Researcher: What surface does this minibinder cover on the flagellar protein FliJ from Ruegeria?

Target: MTRAKLRDLAAVTAASFEREFQKLKPILEAESRIQAQISALNAQVAQTASDAAQTPGYQIAGADVLWHGWESRTRRDLNTELARVRSRKLAMMEDLRRAFGRKQAVESLQRDQETALRIARARKLINQ

Starting binder: VLEELKRQLDEANSQYSAVVARVKASGSGRPTPEQQAELDRLFRRIFALMLKIYEEMAREAAQ

The predicted pose of the binder on its target:
């Protein structure tokens, strides 16, 4: 393979890797968003428990049942979405790993070619 | 900060390349389970470093 064709292949594989890297970013952002929503829910649960403890004997009957039902459904939905996003992340990480492997293999060929040229130049100087 | 991250990325890329070279030299063309684990670890580190570099470049561009 000529030096020019190997350079073109290196550019293509680097671009492909960058493209796969860009696809993974929104998945990571979605994971972070869902984790933040779970954290916010945890804080809301803690605040509600603290408020209840500070108001002995006071409860809004039915409201606390509805609150716990909402919390349970919301947590389940967030955990389900998180699992789905994490599954997609793993699949996209495999695509990214393959693109990186191709990029690295081309870079290895470029290094081998450069080493061979350096050896050939050194041999030419010795034979002069 | 950005230059240090780039230095760490170059180091991680060099380490990855060294493992690939050892796999190629083995003649089998396949990494051992231990070599595969090292490639996976290095890939995850390279990816994490690329994300940090991207975020730092975006932060600097926003100034």
């Amino acid at each position: 393979m000529t030096r020019a064709k190997l350079r073109d292949l290196a550019a293509v594989t680097a671009a492909s890797f960058e493209r796969e890297f860009q696809k993974l970013k929104p998945i990571l952002e979605a994971e972070s968003r869902i984790q933040a929503q779970i954290s916010a829910l945890n804080a809301q649960v803690a605040q509600t428990a603290s408020d209840a403890a500070q108001t002995p004997g006071y409860q809004i009957a039915g409201a606390d049942v509805l609150w716990h039902g909402w919390e349970s459904r919301t947590r389940r939905d967030l955990n389900t979405e998180l699992a789905r996003v994490r599954s997609r992340k793993l699949a996209m990480m495999e695509d990214l790993r393959r693109a990186f492997g191709r990029k690295q293999a081309v870079e290895s060929l470029q290094r081998d070619q450069e080493t061979a040229l350096r050896i050939a130049r050194a041999r030419k100087l010795i034979n002069q | 900060v950005l230059e240090e991250l780039k230095r760490q990325l170059d180091e991680a890329n060099s380490q990855y390349s060294a493992v690939v070279a050892r796999v190629k030299a083995s003649g089998s063309g396949r990494p051992t389970p231990e070599q595969q684990a090292e490639l996976d670890r290095l890939f995850r580190r390279i990816f994490a470093l690329m994300l940090k570099i991207y975020e730092e470049m975006a932060r600097e561009a926003a100034q």

Modeller: A helical surface with a hydrophobic patch, formed by target Phe17, Phe21, Leu24, Leu28, Met93, Leu96 and Phe100, alongside polar Lys25, Arg97, Gln104, Ser108 and Arg111. All structures and binding outcomes here are computed predictions, not assay results. Each design is compared with the parent sequence, meaning the best one so far.

Researcher: Binder Ser17 hydrogen-bonds to target Gln104, and binder Phe43 rests against target Leu96, Arg97 and Phe100. Is S17E/F43M something I'd regret ordering?

Modeller: Probably; predicted binding gets worse. No reliable bound arrangement emerges. Either the added charge or the lost ring could be responsible.

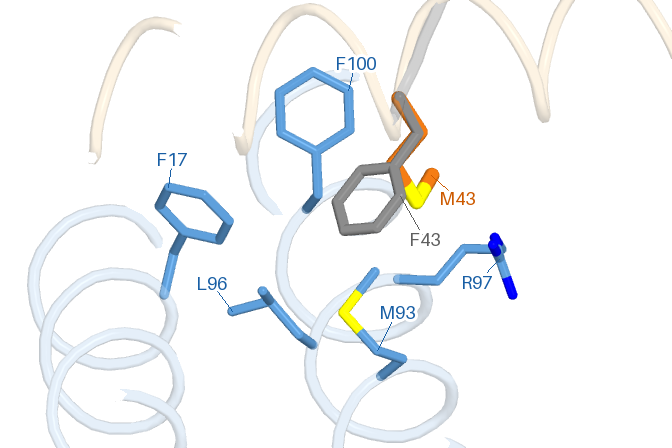
F43M overlaid on the parent pose near target Leu96, Arg97 and Phe100, with the old side chain gray, the new one orange and target residues blue. In every panel, a dashed line is a polar contact in that particular model; the description keeps to bonds found in a majority of the models.

Researcher: Binder Asp40 forms a salt bridge with target Arg97. Should I expect D40L to leave binding intact, or change it?

Modeller: Expect a change for the worse. The binder's placement becomes uncertain, plausibly because leucine cannot pair with arginine's positive charge.

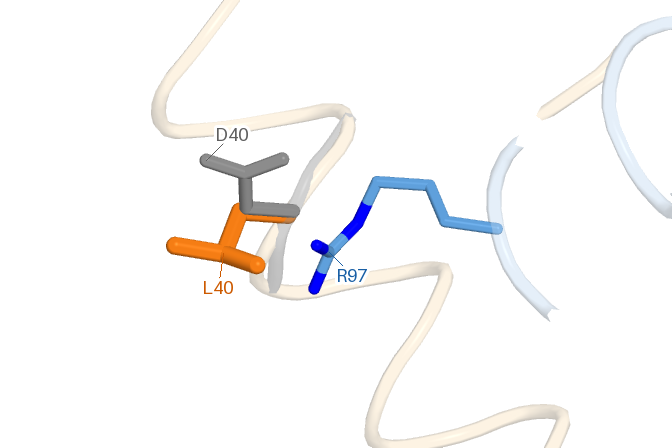
D40L overlaid on the parent pose beside target Arg97.

Researcher: Binder Phe47, on the second helix, touches target Phe21, Leu24, Leu28, Met93 and Leu96. Say whether F47Y raises binding.

Modeller: It doesn't; predicted binding is about flat, so the parent sequence stays. Tyrosine keeps target Leu24, Met93 and Leu96 but loses Phe21 and Leu28. The added hydroxyl seems tolerated without offering an advantage.

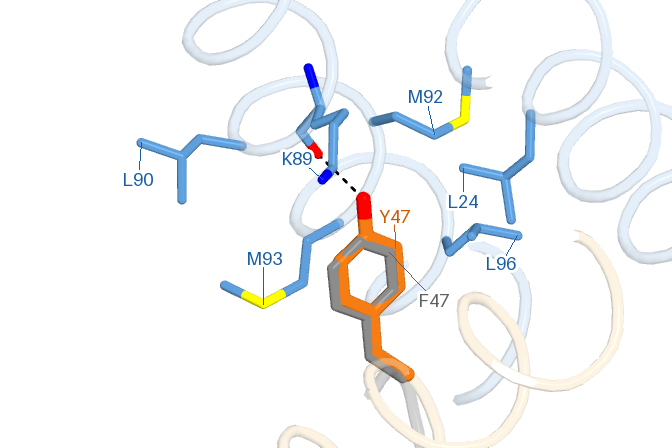
F47Y with the old binder overlaid on the new pose, near target Leu24, Met93 and Leu96.

Researcher: Tell me plainly whether F47D, replacing that same ring on the hydrophobic patch, helps or harms binding.

Modeller: It harms predicted binding, and no dependable pose results. Burying aspartate's charge among nonpolar side chains is probably too costly.

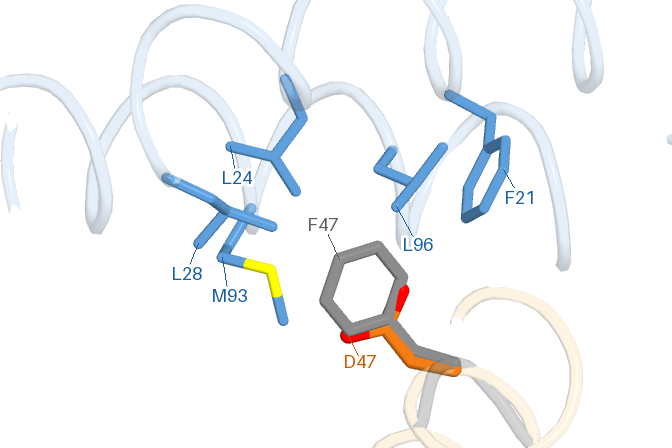
F47D overlaid on the parent pose among target Phe21, Leu24, Leu28, Met93 and Leu96.

Researcher: F43L/F47Y changes both binder rings that touch target Leu96. Would I regret ordering it?

Modeller: Probably; modelled binding is weaker, with the contacts unresolved. Since F47Y alone is about neutral, suspicion falls on F43L, whose leucine may not replace a broad aromatic face.

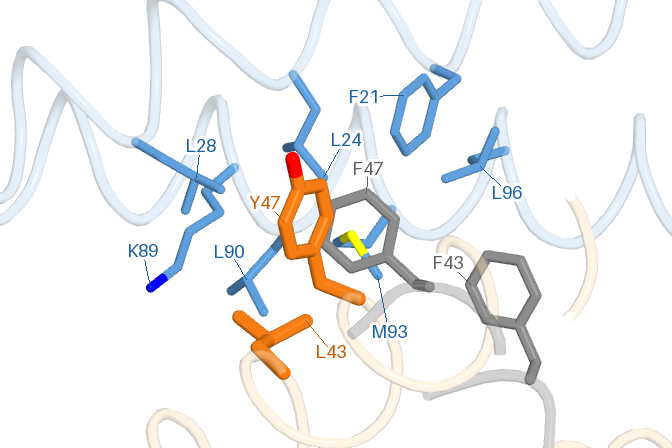
F43L/F47Y with target residues including Phe21, Leu24, Met93 and Leu96.

Researcher: F47M also removes the binder ring lying against target Phe21, Met93 and the nearby leucines. Should I expect binding to hold or change?

Modeller: Expect a large change for the better, and this design becomes the parent sequence. Binder Met47 keeps target Phe21 and Met93, gives up the leucines and reaches Phe17. A flexible hydrophobic chain may fit this spot better than a rigid ring.

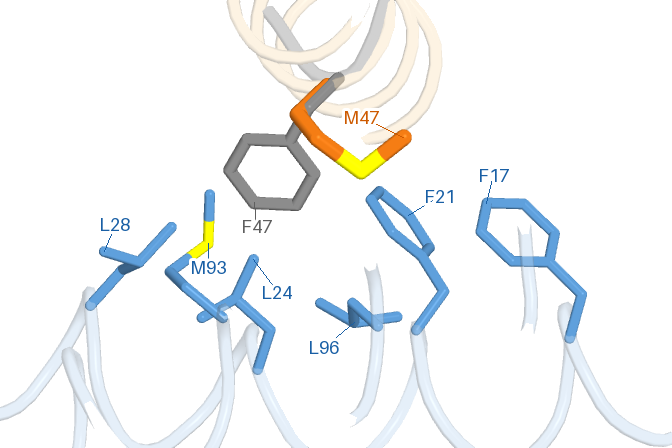
F47M among target Phe17, Phe21, Leu24, Leu28, Met93 and Leu96.

Researcher: Binder Phe43 now contacts target Met93, Leu96, Arg97 and Phe100. Say whether F43I raises binding.

Modeller: It doesn't; it lowers predicted binding sharply, leaving no trustworthy pose. Isoleucine is hydrophobic too, but it branches near the backbone and probably cannot span the same surface.

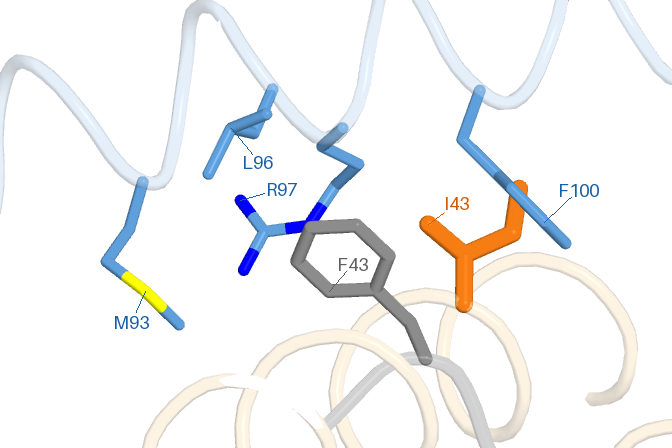
F43I beside target Met93, Leu96, Arg97 and Phe100.

Researcher: On the binder's first helix, Tyr16 lies against target Phe100 and Gln104, while Ser17 now hydrogen-bonds to target Gln104 and Arg111. Does Y16E/S17A help or harm?

Modeller: It harms computed binding greatly, and the binder cannot be placed with confidence. The swaps remove both an aromatic ring and serine's hydrogen-bonding hydroxyl, so either loss could matter.

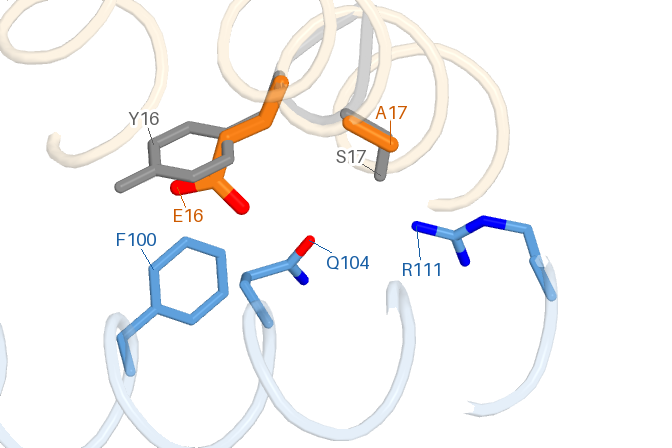
Y16E/S17A overlaid on the parent pose near target Phe100, Gln104 and Arg111.

Researcher: F43V shrinks the binder side chain that spans target Met93 to Phe100. Is that an order I'd regret?

Modeller: Probably; predicted binding gets far worse, with no clear docking position. Valine is even smaller than isoleucine and likely leaves this stretch poorly covered.

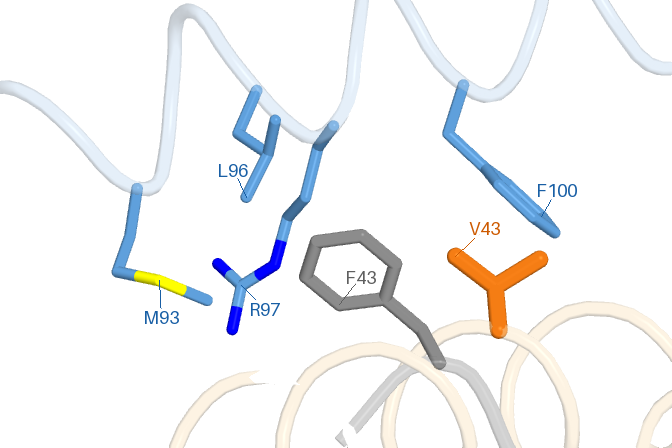
F43V beside target Met93, Leu96, Arg97 and Phe100.

Researcher: Y16K replaces only the binder tyrosine on target Phe100 and Gln104. Should I expect binding to stay intact?

Modeller: Expect it to change, much for the worse. The binder is modelled in a different pose, where its Lys16 forms a salt bridge with target Asp51. That suggests the tyrosine helps hold the original site, and that a new charge pair need not mean a better interface.

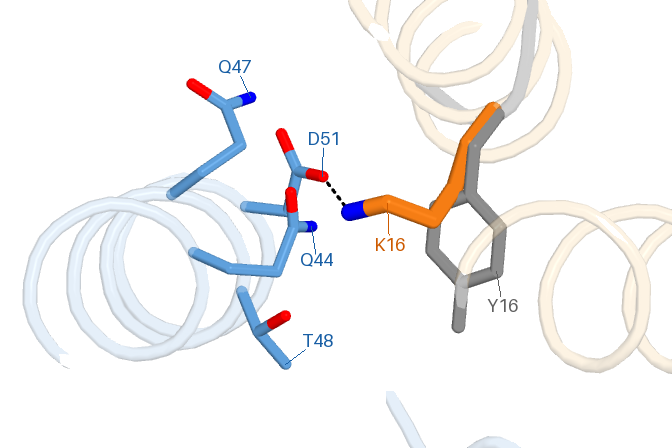
Y16K with the old binder overlaid on the new pose, near target Gln44, Gln47, Thr48 and Asp51.

Researcher: Binder Met47 and Met50 both touch target Phe17 and Phe21, and Met47 also meets target Met93. Say whether M47D/M50L raises binding.

Modeller: It doesn't; predicted binding falls steeply, and the pose is uncertain. Aspartate on the hydrophobic patch is a likely cause, as with F47D, though the leucine's share is unknown.

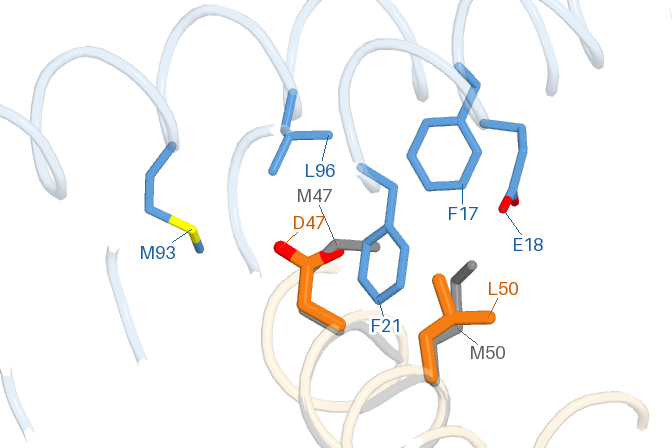
M47D/M50L overlaid on the parent pose near target Phe17, Phe21 and Met93.

Researcher: Binder Lys24 makes a salt bridge with target Asp112, and binder Met50 sits on target Phe17 and Phe21. Tell me plainly whether K24F/M50F helps or harms.

Modeller: It harms modelled binding badly, with no convincing complex. One swap removes a charge pair and the other may crowd the target's rings, but their effects cannot be separated.

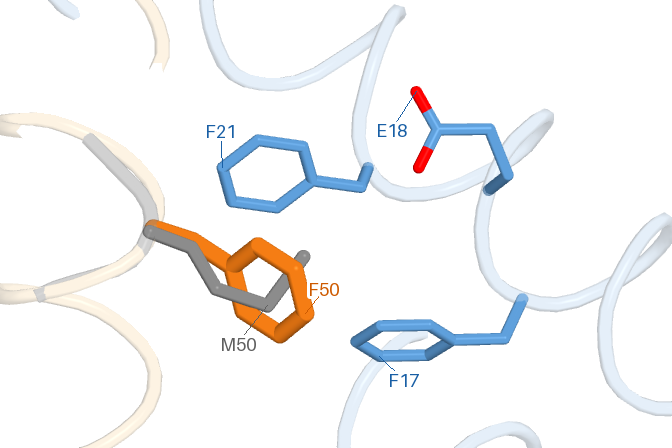
M50F overlaid on the parent pose beside target Phe17, Glu18 and Phe21.

Researcher: Binder Ser17 hydrogen-bonds to target Gln104 and Arg111, and binder Tyr54 leans on target Lys25. Would I regret ordering S17R/Y54Q?

Modeller: No, it improves predicted binding greatly, and both swaps join F47M in the parent sequence. Binder Arg17 lies against target Arg111 despite their like charges, while binder Gln54 only grazes target Phe21 and Lys25. Binder Met47 gains target Phe100, and binder Leu51 loses target Leu28. Arginines can stack their flat ends, and the shifted packing may help, but these contacts don't clearly explain the gain, and neither swap can take the credit alone.

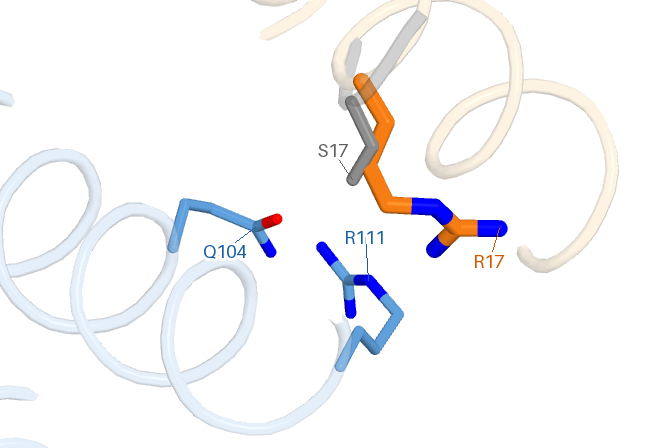
S17R beside target Gln104 and Arg111.

Researcher: Binder Phe43 still covers target Met93, Leu96, Arg97 and Phe100. Should I expect F43R to preserve binding or change it?

Modeller: Expect far weaker binding. No reliable pose remains, probably because arginine brings a charge onto nonpolar surface, next to the target's positive Arg97.

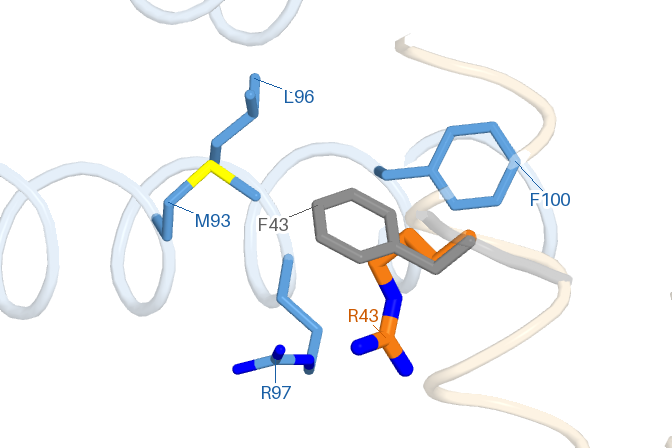
F43R overlaid on the parent pose near target Met93, Leu96, Arg97 and Phe100.

Researcher: Binder Asp40 still pairs with target Arg97. Say whether D40Q raises binding.

Modeller: It doesn't; computed binding drops a long way, and the placement is doubtful. Glutamine can hydrogen-bond but is neutral. Together with D40L, this suggests the negative charge matters.

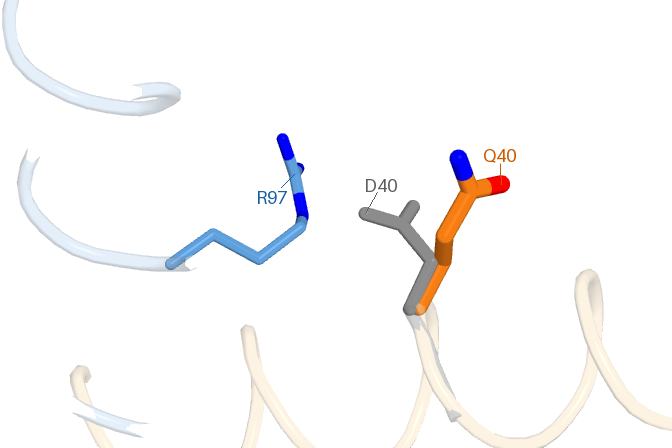
D40Q overlaid on the parent pose beside target Arg97.

Researcher: Binder Arg44 sits near the like charge of target Arg97, which binder Phe43 touches along with target Met93, Leu96 and Phe100. Does F43V/R44Y help or harm?

Modeller: It harms predicted binding severely. Binder Val43 keeps only target Phe100, and binder Tyr44 meets target Leu28. Binder Met47 and Leu51 lose target Phe100 and Leu24, respectively. Any relief from repulsion apparently fails to offset the missing ring.

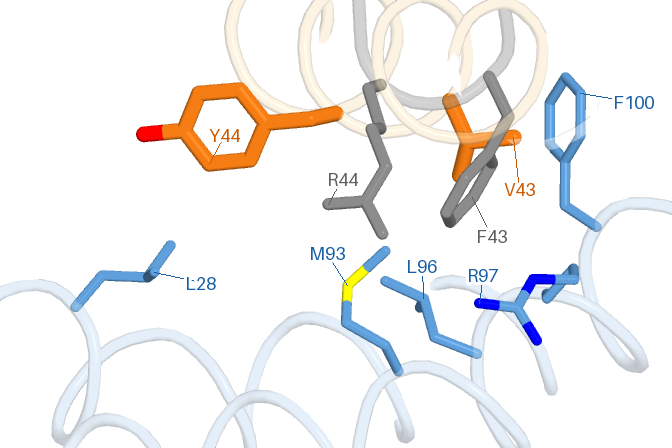
F43V/R44Y with target Leu28, Met93, Leu96, Arg97 and Phe100.

Researcher: M50D replaces the binder methionine on target Phe17 and Phe21. Is it something I'd regret ordering?

Modeller: Probably; modelled binding gets much worse. Binder Asp50 retains only target Phe21, and binder Leu51 loses target Leu24. Binder Gln54 settles against target Phe21 and hydrogen-bonds to Lys25, but that seemingly cannot repay the cost of a charge against the aromatic patch.

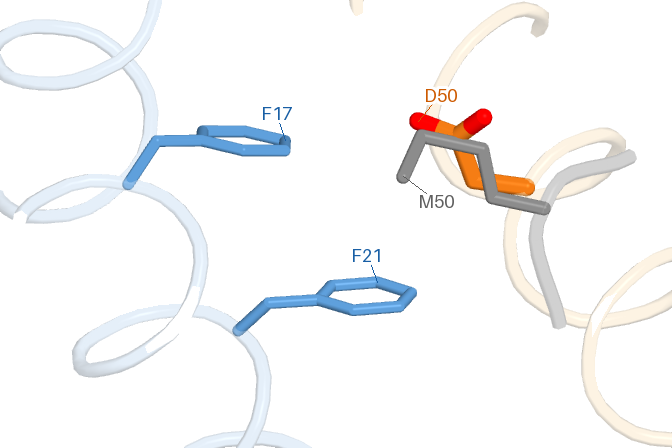
M50D beside target Phe17 and Phe21.

Researcher: Binder Arg17 contacts target Arg111, and binder Met47 now touches target Phe17, Phe21, Leu96 and Phe100. Should I expect R17K/M47E to leave binding intact?

Modeller: Expect a large change for the worse, with no well-defined pose. Buried glutamate is the likelier cause, given the aspartate designs at that position, though lysine also lacks arginine's flat end.

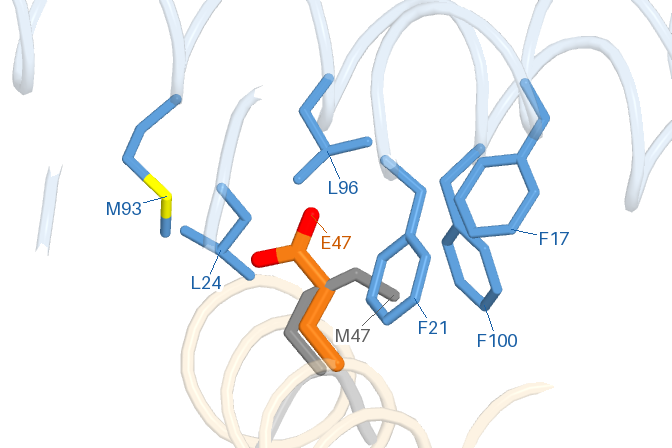
M47E overlaid on the parent pose near target Phe17, Phe21, Leu96 and Phe100.

Researcher: Which design ranks best overall?

Modeller: The one carrying S17R/F47M/Y54Q. Its interface is confidently modelled, and its predicted binding is far better than the starting binder's.

Its sequence: VLEELKRQLDEANSQYRAVVARVKASGSGRPTPEQQAELDRLFRRIMALMLKIQEEMAREAAQ

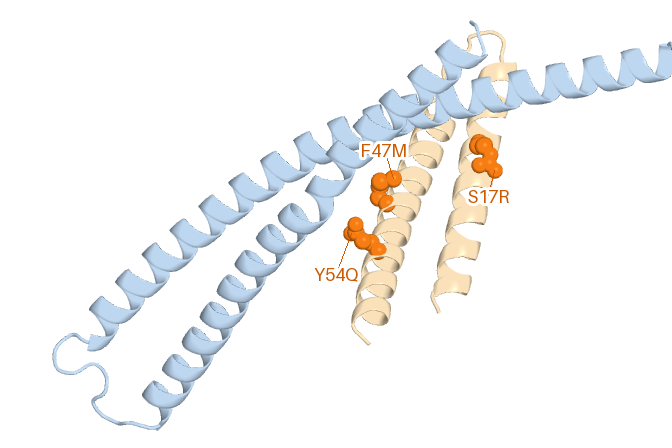
The final complex, with the target pale blue, the binder pale orange and the S17R/F47M/Y54Q side chains as orange spheres.

Researcher: So what does this target want from a binder?

Modeller: The predictions favor a hydrophobic face on the binder's second helix, with shape mattering at each position. They prefer phenylalanine at 43, against target Met93, Leu96, Arg97 and Phe100, but flexible methionine at 47, reaching target Phe17 and Phe21. Binder Ile46, Met50 and Leu51 complete that face.

Around it, they favor binder Tyr16 on target Phe100 and negatively charged binder Asp40 opposite target Arg97. Binder Arg17 and Gln54 are favored as a pair, and binder Lys24 remains, hydrogen-bonded to target Ser108, though its own contribution is not isolated. The predictions argue against acidic side chains at binder positions 47 and 50, smaller or charged ones at 43, charged ones at 16, and neutral ones at 40.